Interviewer: What is the starting design, and how does it sit on its target, the SRPBCC domain-containing protein from Gulosibacter sediminis?

Target: MPLLRSEATNTALRLSWSIGASADAVWTCLTNSPHLRLWLGDLADGSLAEGETFAIDHGDGDGYQCCSAVELYDAPRALTYSWTFPDEHRTLVAWTLTPRSSDTVLDLNHTGLDELVRSYFSGWMTHLTFLEGAAVDAPIPSQMFWPLHDTFARLNG

Starting binder: SEETREEKEEKLEEANNLKLYEFPLLFVNHEATEKDIEELKEFLKEVFGLTTEEAKDLIKLMIRVFQKSR

Backbone model:
């Protein structure tokens, strides 16, 4: 089981995921547009770089995009950016990478969620599964997203 | 009723989608047999065009994610 820890508070969601890849490989998945496309979505606007803003198209169509401003860019150890969908208040996504002898521990800390906490758990479990696939050169076909998402939702509901 | 090419393709897509929802539960429940693994491998190759090694790697990832420790 790659999920090492999970915690949901009233305001935040924290997940720790063991990925059988180097921190550089995981960092590439977090920041490089061709790799983002494998697990999160298309970089539709801006750039994912220090001090920049960007937008990710999650495939929902019609310009429904998550907008972000990069707040911390410390390659390959830490990445923090804001996270705002049109119908949600602004939140903050913080990634931390800890290299170990045979894996990298990827920590997600998504804060400022408040009432959104419940709606994000299965989504992040699915995205992290896809991210691991990308990082170990076993990319998951995008058609598997909702089947996996709904499986996680059923297992944790 | 008459079955067009489009109708046959829609039925195939529905059947494929159903299999995608079913296979994770085999791993969660520790119910996947060698036959189940072989059928899933051939399914992934046929539906997604994966090589044998790509399908095997994907199945290993699914087992890692969904199958709990004993």
């Amino acid at each position: 089981m790659p999920l090492l820890r999970s915690e949901a508070t009233n305001t935040a969601l924290r997940l720790s995921w063991s990925i059988g890849a180097s921190a550089d490989a995981v960092w590439t998945c977090l920041t490089n547009s061709p790799h983002l496309r494998l697990w999160l979505g298309d970089l539709a606007d801006g750039s994912l770089a220090e001090g920049e803003t960007f937008a990710i198209d999650h495939g929902d169509g019609d310009g429904y995009q998550c907008c972000s401003a990069v707040e911390l860019y410390d390659a390959p150890r830490a990445l923090t950016y804001s996270w705002t969908f049109p119908d949600e208040h602004r939140t903050l996504v913080a990634w931390t990478l800890t290299p170990r002898s045979s894996d990298t521990v990827l920590d997600l800390n998504h804060t400022g969620l408040d009432e959104l906490v419940r709606s994000y758990f299965s989504g992040w479990m699915t995205h992290l599964t896809f991210l691991e696939g990308a990082a170990v050169d076993a990319p998951i076909p995008s058609q598997m997203f909702w089947p996996l998402h709904d499986t996680f939702a059923r297992l944790n509901g | 009723s008459e079955e067009t090419r489009e109708e046959k393709e829609e039925k195939l897509e529905e059947a494929n989608n159903l299999k995608l929802y079913e296979f994770p539960l085999l791993f969660v429940n520790h119910e996947a047999t060698e036959k189940d693994i072989e059928e899933l491998k051939e399914f992934l190759k046929e539906v997604f065009g994966l090589t044998t090694e790509e399908a095997k790697d994907l199945i290993k990832l699914m087992i890692r994610v969904f199958q709990k420790s004993r």

Designer: It is a 70-residue, three-helix minibinder. All structures and binding effects here are computed, not measured, and may be mistaken. Helix 1 lays Leu20, Tyr21, Phe23, Pro24 and Val28 along the target's helical stretch from Met144 to Leu155. Phe48, in helix 2, meets target Pro141, Gln143 and Met144. Helix 3 supplies hydrophobic Leu58, Leu61, Met62, Val65 and Phe66, while its Arg64 forms a salt bridge with target Glu132 and hydrogen bonds with target Met1 and Ser18.

Interviewer: What happens with p.Leu44Lys, p.Glu46Asp, p.Thr52Glu and p.Gln67Glu together?

Designer: Computed binding goes down sharply, and the mutant has no reliable pose. None of these residues had a lasting target contact, so the interface doesn't explain it. A lysine replacing Leu44 might disturb the binder's own packing.

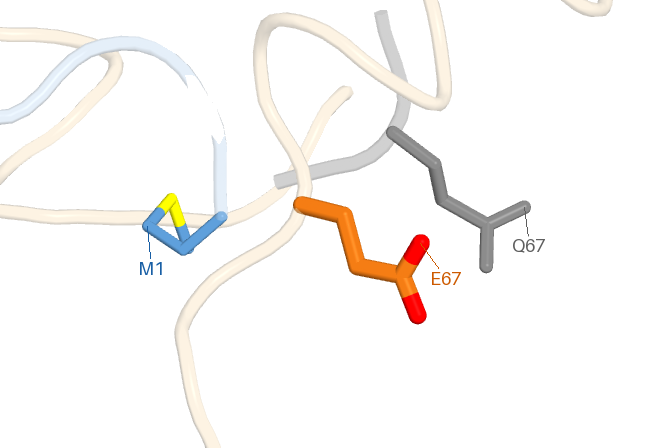
The p.Gln67Glu site near target Met1, with the old side chain gray, the new one orange and the target blue. Only one of the repeated predictions is pictured each time, with dashes for its possible hydrogen bonds; some don't hold up in repeat predictions, and the text doesn't count them.

Interviewer: And p.Arg64Ile alone?

Designer: Predicted affinity is much lower, with no dependable placement. Isoleucine cannot reproduce arginine's salt bridge to target Glu132 or side-chain hydrogen bonding to Ser18, which may matter in this setting.

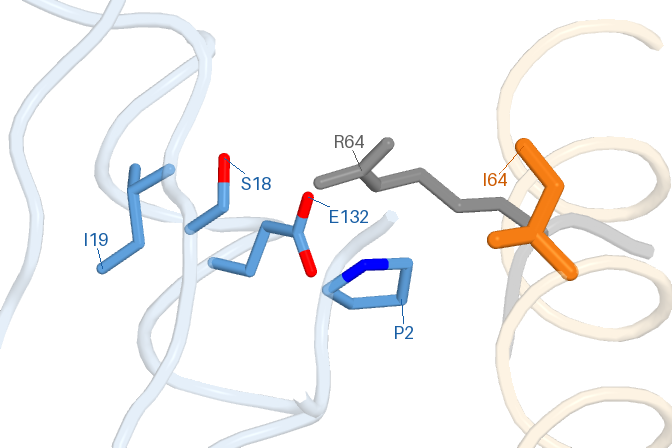
The p.Arg64Ile site with target Pro2, Ser18, Ile19 and Glu132.

Interviewer: What about p.Met62Val in helix 3?

Designer: Computed binding is about level. Methionine packed against target Ile140 and Leu148, whereas the shorter valine only grazes Leu148. Binder Phe66 picks up target Leu155, perhaps compensating. The parent sequence stays.

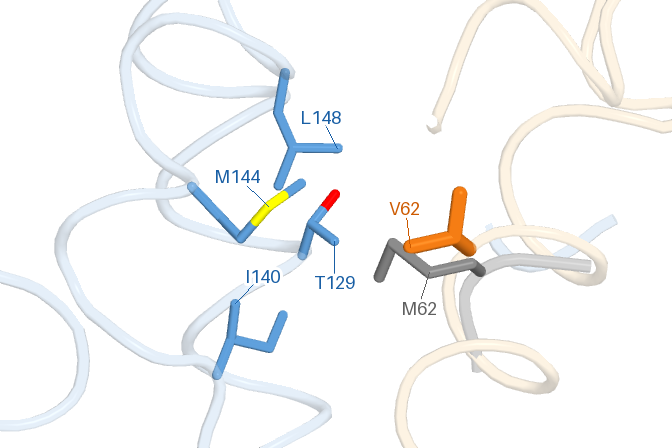
The p.Met62Val site with target Thr129, Ile140, Met144 and Leu148.

Interviewer: How does a mutant with p.Glu2Asn, p.Glu3Met, p.Leu12Gln and p.Arg64Leu fare?

Designer: It is predicted to destabilize the complex greatly. The first three positions make no regular target contact. Leu64 rests on target Met1 and Pro2 but loses arginine's polar links, a plausible though unisolated cause.

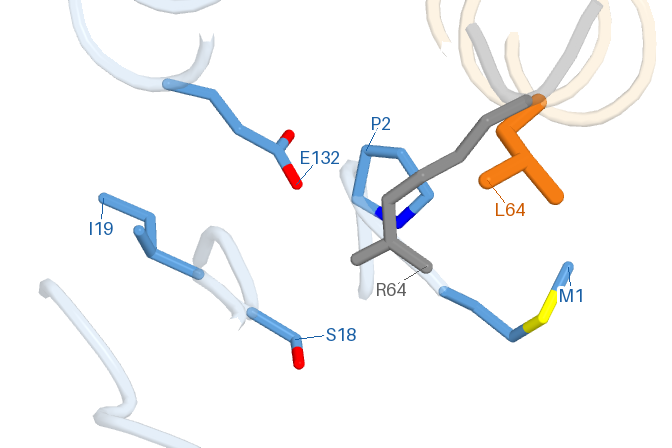
The p.Arg64Leu site with target Met1, Pro2, Ser18 and Glu132.

Interviewer: What does p.Phe48Tyr do?

Designer: Computed binding goes up, and this becomes the parent sequence. Tyr48 keeps target Met144, trades Pro141 for Pro147, and hydrogen-bonds to Gln143 through its own backbone. Helix 1 also adjusts: binder Asn17 reaches target Pro147 and Asp150, while Tyr21 leaves them for Thr151. The gain may come from this reseating more than from any bond made by the added hydroxyl.

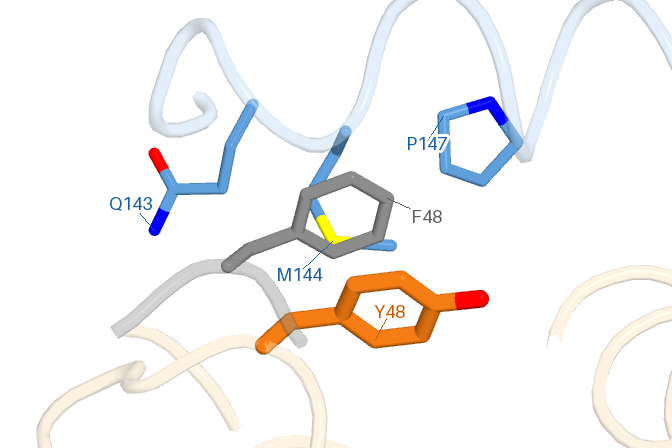
The p.Phe48Tyr site with target Gln143, Met144 and Pro147, the old binder laid onto the new pose.

Interviewer: Take p.Leu25Lys, p.Leu50Tyr, p.Phe66Gln and p.Gln67Asn together.

Designer: Predicted affinity is far lower, and the pose becomes uncertain. Phe66 had covered target Thr151, Phe152 and Leu155, a largely nonpolar patch that glutamine probably suits poorly. But Leu50, in a binder loop against target Pro141 and Met144, changes too, so the blame can't be assigned.

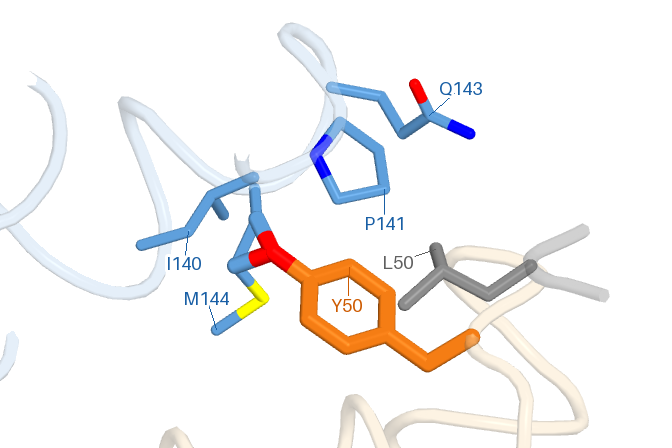
The p.Leu50Tyr site with target Ile140, Pro141, Gln143 and Met144.

Interviewer: What about p.Tyr21Asp, p.Tyr48Ile, p.Leu58Val and p.Arg64Trp?

Designer: They are predicted to destabilize the complex severely, leaving no trustworthy pose. All four alter interface residues. The tyrosine rings go, the side chain against target Ile140 and Met144 shortens, and target Glu132 loses its charged partner. Any could contribute.

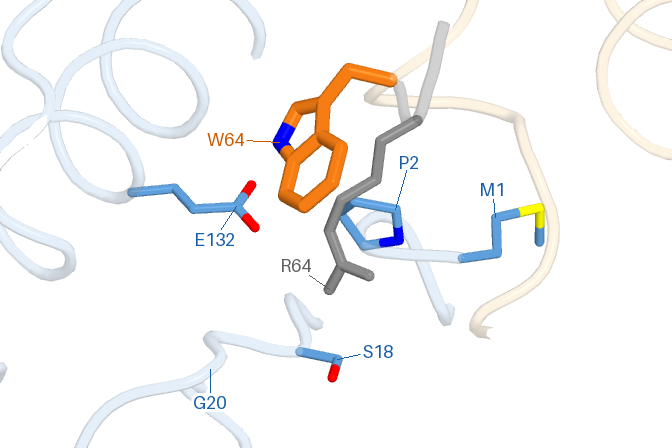
The p.Arg64Trp site with target Met1, Pro2, Ser18 and Glu132.

Interviewer: And p.Ser69Met, near the binder's C-terminus?

Designer: Predicted affinity is essentially unchanged, so it isn't adopted. Serine only brushed target Met1, while methionine reaches hydrophobic Met125, Phe152 and Leu155. Binder Arg64, however, loses its hydrogen bond to target Ser18 and its packing on Glu132, possibly offsetting that gain.

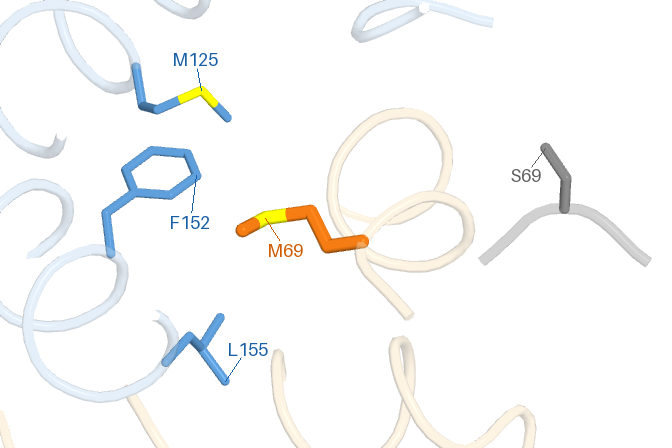
The p.Ser69Met site with target Met125, Phe152 and Leu155, the old binder laid onto the new pose.

Interviewer: How does p.Tyr21Gln compare with the parent sequence?

Designer: Computed binding goes down. Glutamine keeps target Thr151 and Arg154, even hydrogen-bonding to the latter, but loses Leu155. Binder Asn17 also lets go of target Asp150. An exposed hydrogen bond competes with water and may not repay the loss of a broad ring.

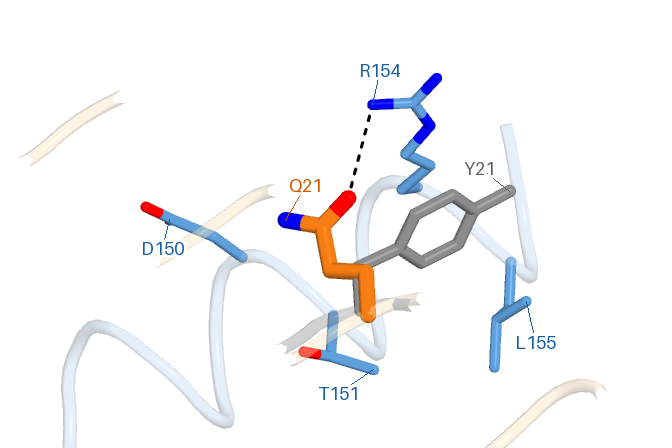
The p.Tyr21Gln site with target Asp150, Thr151, Arg154 and Leu155.

Interviewer: What follows from p.Leu18Glu, p.Tyr21Glu, p.Leu44Val and p.Arg64Asn?

Designer: Predicted affinity is much lower, with no convincing docking. Acids near target Arg154 might look attractive, but the mutant also gives up the Tyr21 ring and the Arg64 salt bridge, and shortens Leu44, which touched target Met144. Their effects can't be separated.

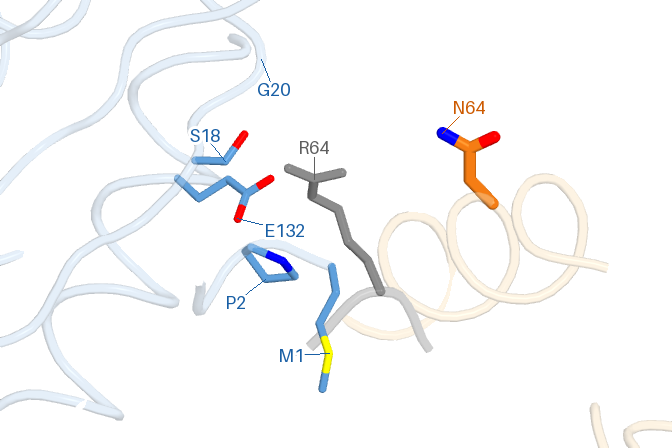
The p.Arg64Asn site with target Met1, Pro2, Ser18 and Glu132, the mutant laid onto the earlier design's pose.

Interviewer: And p.Leu61Tyr by itself?

Designer: It is predicted to destabilize the complex strongly, and no clear pose emerges. Leucine fitted among target Thr129, Glu132 and Ile140. The larger ring may lack room with the surrounding residues as they stand.

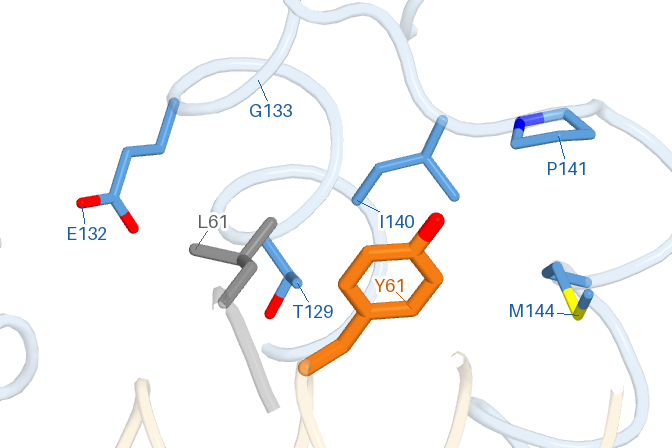
The p.Leu61Tyr site with target Thr129, Glu132, Gly133 and Ile140.

Interviewer: What about combining p.Lys19Glu, p.Pro24Ala, p.Lys68Ser and p.Ser69Met?

Designer: Predicted affinity is higher, and all four enter the parent sequence. Lys68 only skimmed target Met1, whereas Ser68 packs against Met1 and Leu3 and hydrogen-bonds to the Leu3 backbone. Met69 again covers target Met125, Phe152 and Leu155. Ala24 touches target Thr151 less than proline did, though alanine generally suits helices better, and Glu19 makes no stable contact. Since Met69 alone was neutral, the other mutations seem to contribute, but none can be singled out.

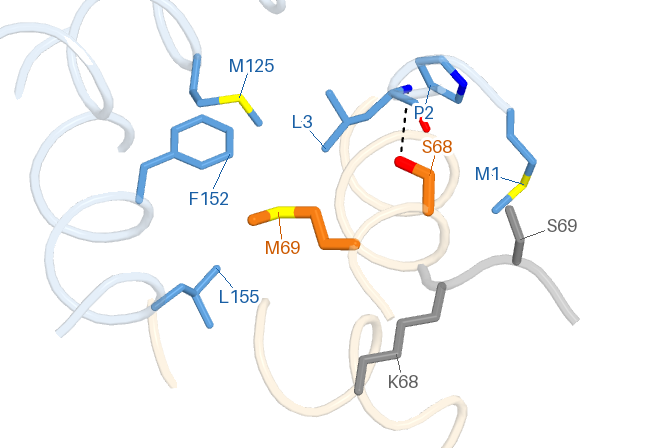
The p.Ser69Met and p.Lys68Ser sites with target Met1, Leu3, Met125, Phe152 and Leu155, the old binder laid onto the new pose.

Interviewer: How do p.Leu25Pro, p.Glu54Ile, p.Leu61Thr and p.Phe66Asp fare?

Designer: Computed binding goes down, and the binder shifts. Pro25 meets target Arg154, Ile54 finds Val136 and Ile140, and Thr61 moves to Trp17 and Phe152. Asp66 abandons the patch phenylalanine covered, and Tyr48 loses its bond to target Gln143. A charge at a hydrophobic site and a proline within a helix are both plausible costs.

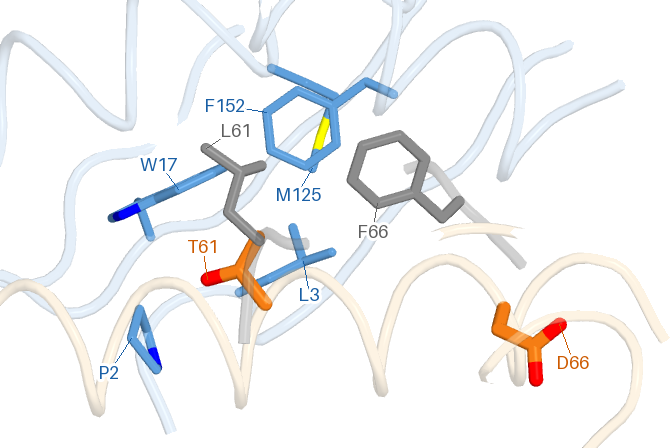
The p.Leu61Thr and p.Phe66Asp sites with target Pro2, Trp17, Met125 and Phe152, the old binder laid onto the new pose.

Interviewer: What does p.Leu50Phe do in the loop?

Designer: Computed binding holds steady. Phenylalanine meets the same target residues as leucine, Pro141 and Met144, so the extra bulk seems to add little. Leucine stays.

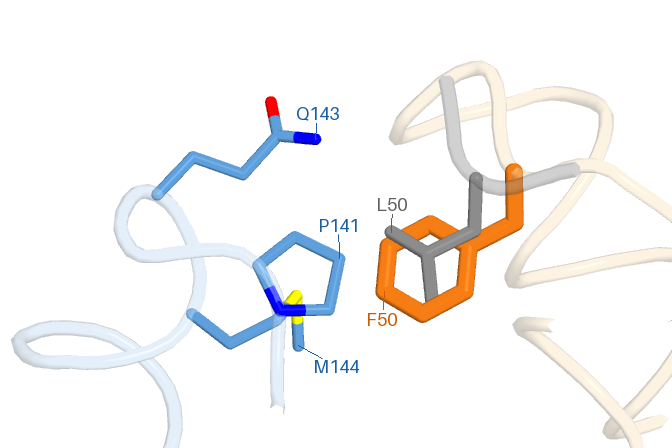
The p.Leu50Phe site with target Pro141, Gln143 and Met144.

Interviewer: And p.Asn17Arg in helix 1?

Designer: Predicted affinity is about the same, and asparagine is retained. Arginine keeps target Pro147 and Asp150 and adds Trp146, but no salt bridge with the aspartate appears.

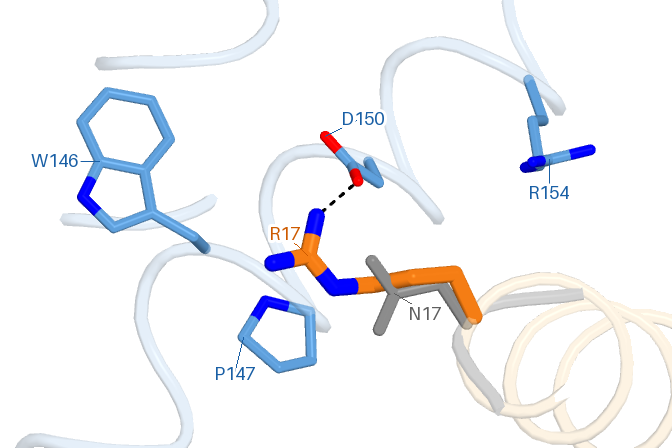
The p.Asn17Arg site with target Trp146, Pro147, Asp150 and Arg154.

Interviewer: What happens with p.Leu20Val, p.Glu38Lys, p.Leu61Tyr and p.Arg64Leu?

Designer: The complex is predicted to be about as stable, so the parent sequence stands. Val20 keeps target Pro147, and Lys38 stays off the interface. Tyr61 now lies against target Gly133, Val136 and Ile140 and hydrogen-bonds to the Ala138 backbone. Leu64 keeps target Pro2 without the salt bridge. Both appeared in mutants with much lower predicted affinity, so context matters. Perhaps Leu64 makes room for the ring, or the altered C-terminus helps hold the pose.

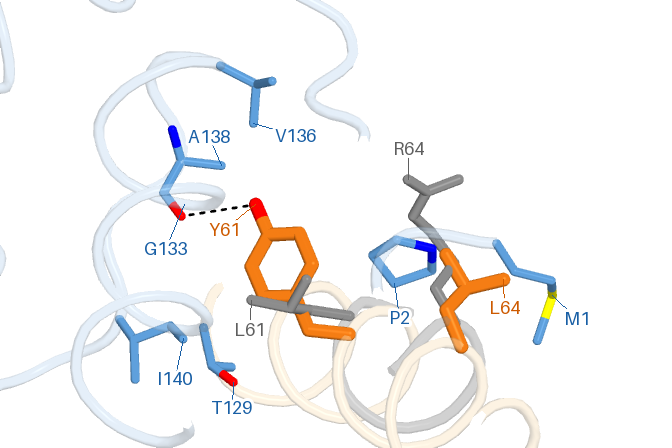
The p.Leu61Tyr and p.Arg64Leu sites with target Pro2, Gly133, Val136, Ala138 and Ile140.

Interviewer: What about p.Leu18Ala?

Designer: Computed binding hardly moves. Either side chain only brushes target Arg154, so there seems little to lose. The mutation isn't kept.

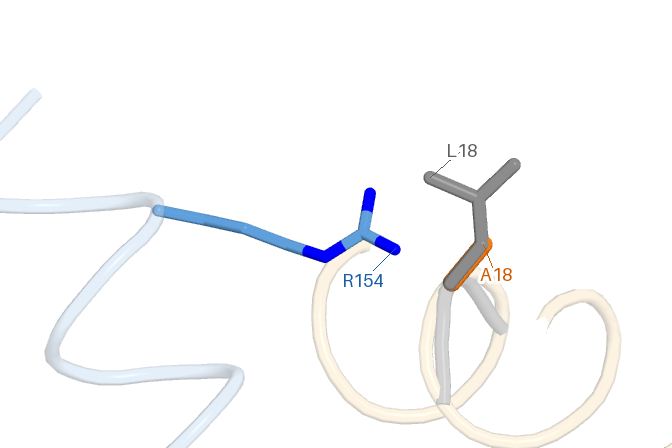
The p.Leu18Ala site with target Arg154.

Interviewer: And p.Phe23Thr?

Designer: Predicted affinity stays similar, and the parent sequence remains. Phe23 touched target Met144 in the starting design, but here neither it nor threonine makes a persistent contact.

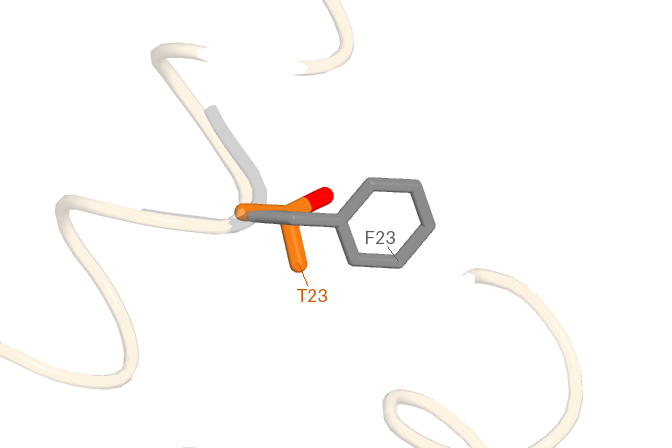
The p.Phe23Thr site, with no target residue close enough to be drawn.

Interviewer: Which design comes out best overall?

Designer: The one carrying p.Lys19Glu, p.Pro24Ala, p.Phe48Tyr, p.Lys68Ser and p.Ser69Met. Its predicted affinity is far higher than the starting design's, and its interface is modelled with confidence.

Final binder: SEETREEKEEKLEEANNLELYEFALLFVNHEATEKDIEELKEFLKEVYGLTTEEAKDLIKLMIRVFQSMR

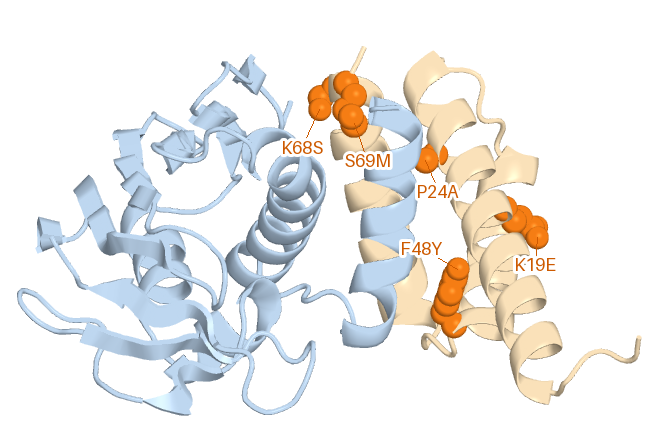
The whole final complex, with the target pale blue, the binder pale orange and side chains that differ from the start as orange spheres.

Interviewer: So what does this target want from a binder?

Designer: The predictions favor a broad hydrophobic face with a few polar anchors. They prefer binder Tyr48 to phenylalanine beside target Gln143, Met144 and Pro147, and Tyr21 to glutamine against target Arg154 and Leu155. Nonpolar side chains at binder positions 50 and 58 cover the target's Ile140, Pro141 and Met144, while Val65, Phe66 and Met69 gather around target Phe152. A small polar Ser68 reaches the target's N-terminal backbone, though its benefit is seen only in combination.

Binder Leu61 with Arg64, bridging to target Glu132, is the safer pairing, although tyrosine with leucine is tolerated in one setting. Binder positions 17, 18, 23 and 62 accept the substitutions tried. The predictions argue against replacing Leu61 or Arg64 in isolation, against losing the ring at 21 and, less directly, against polar or charged residues at 66.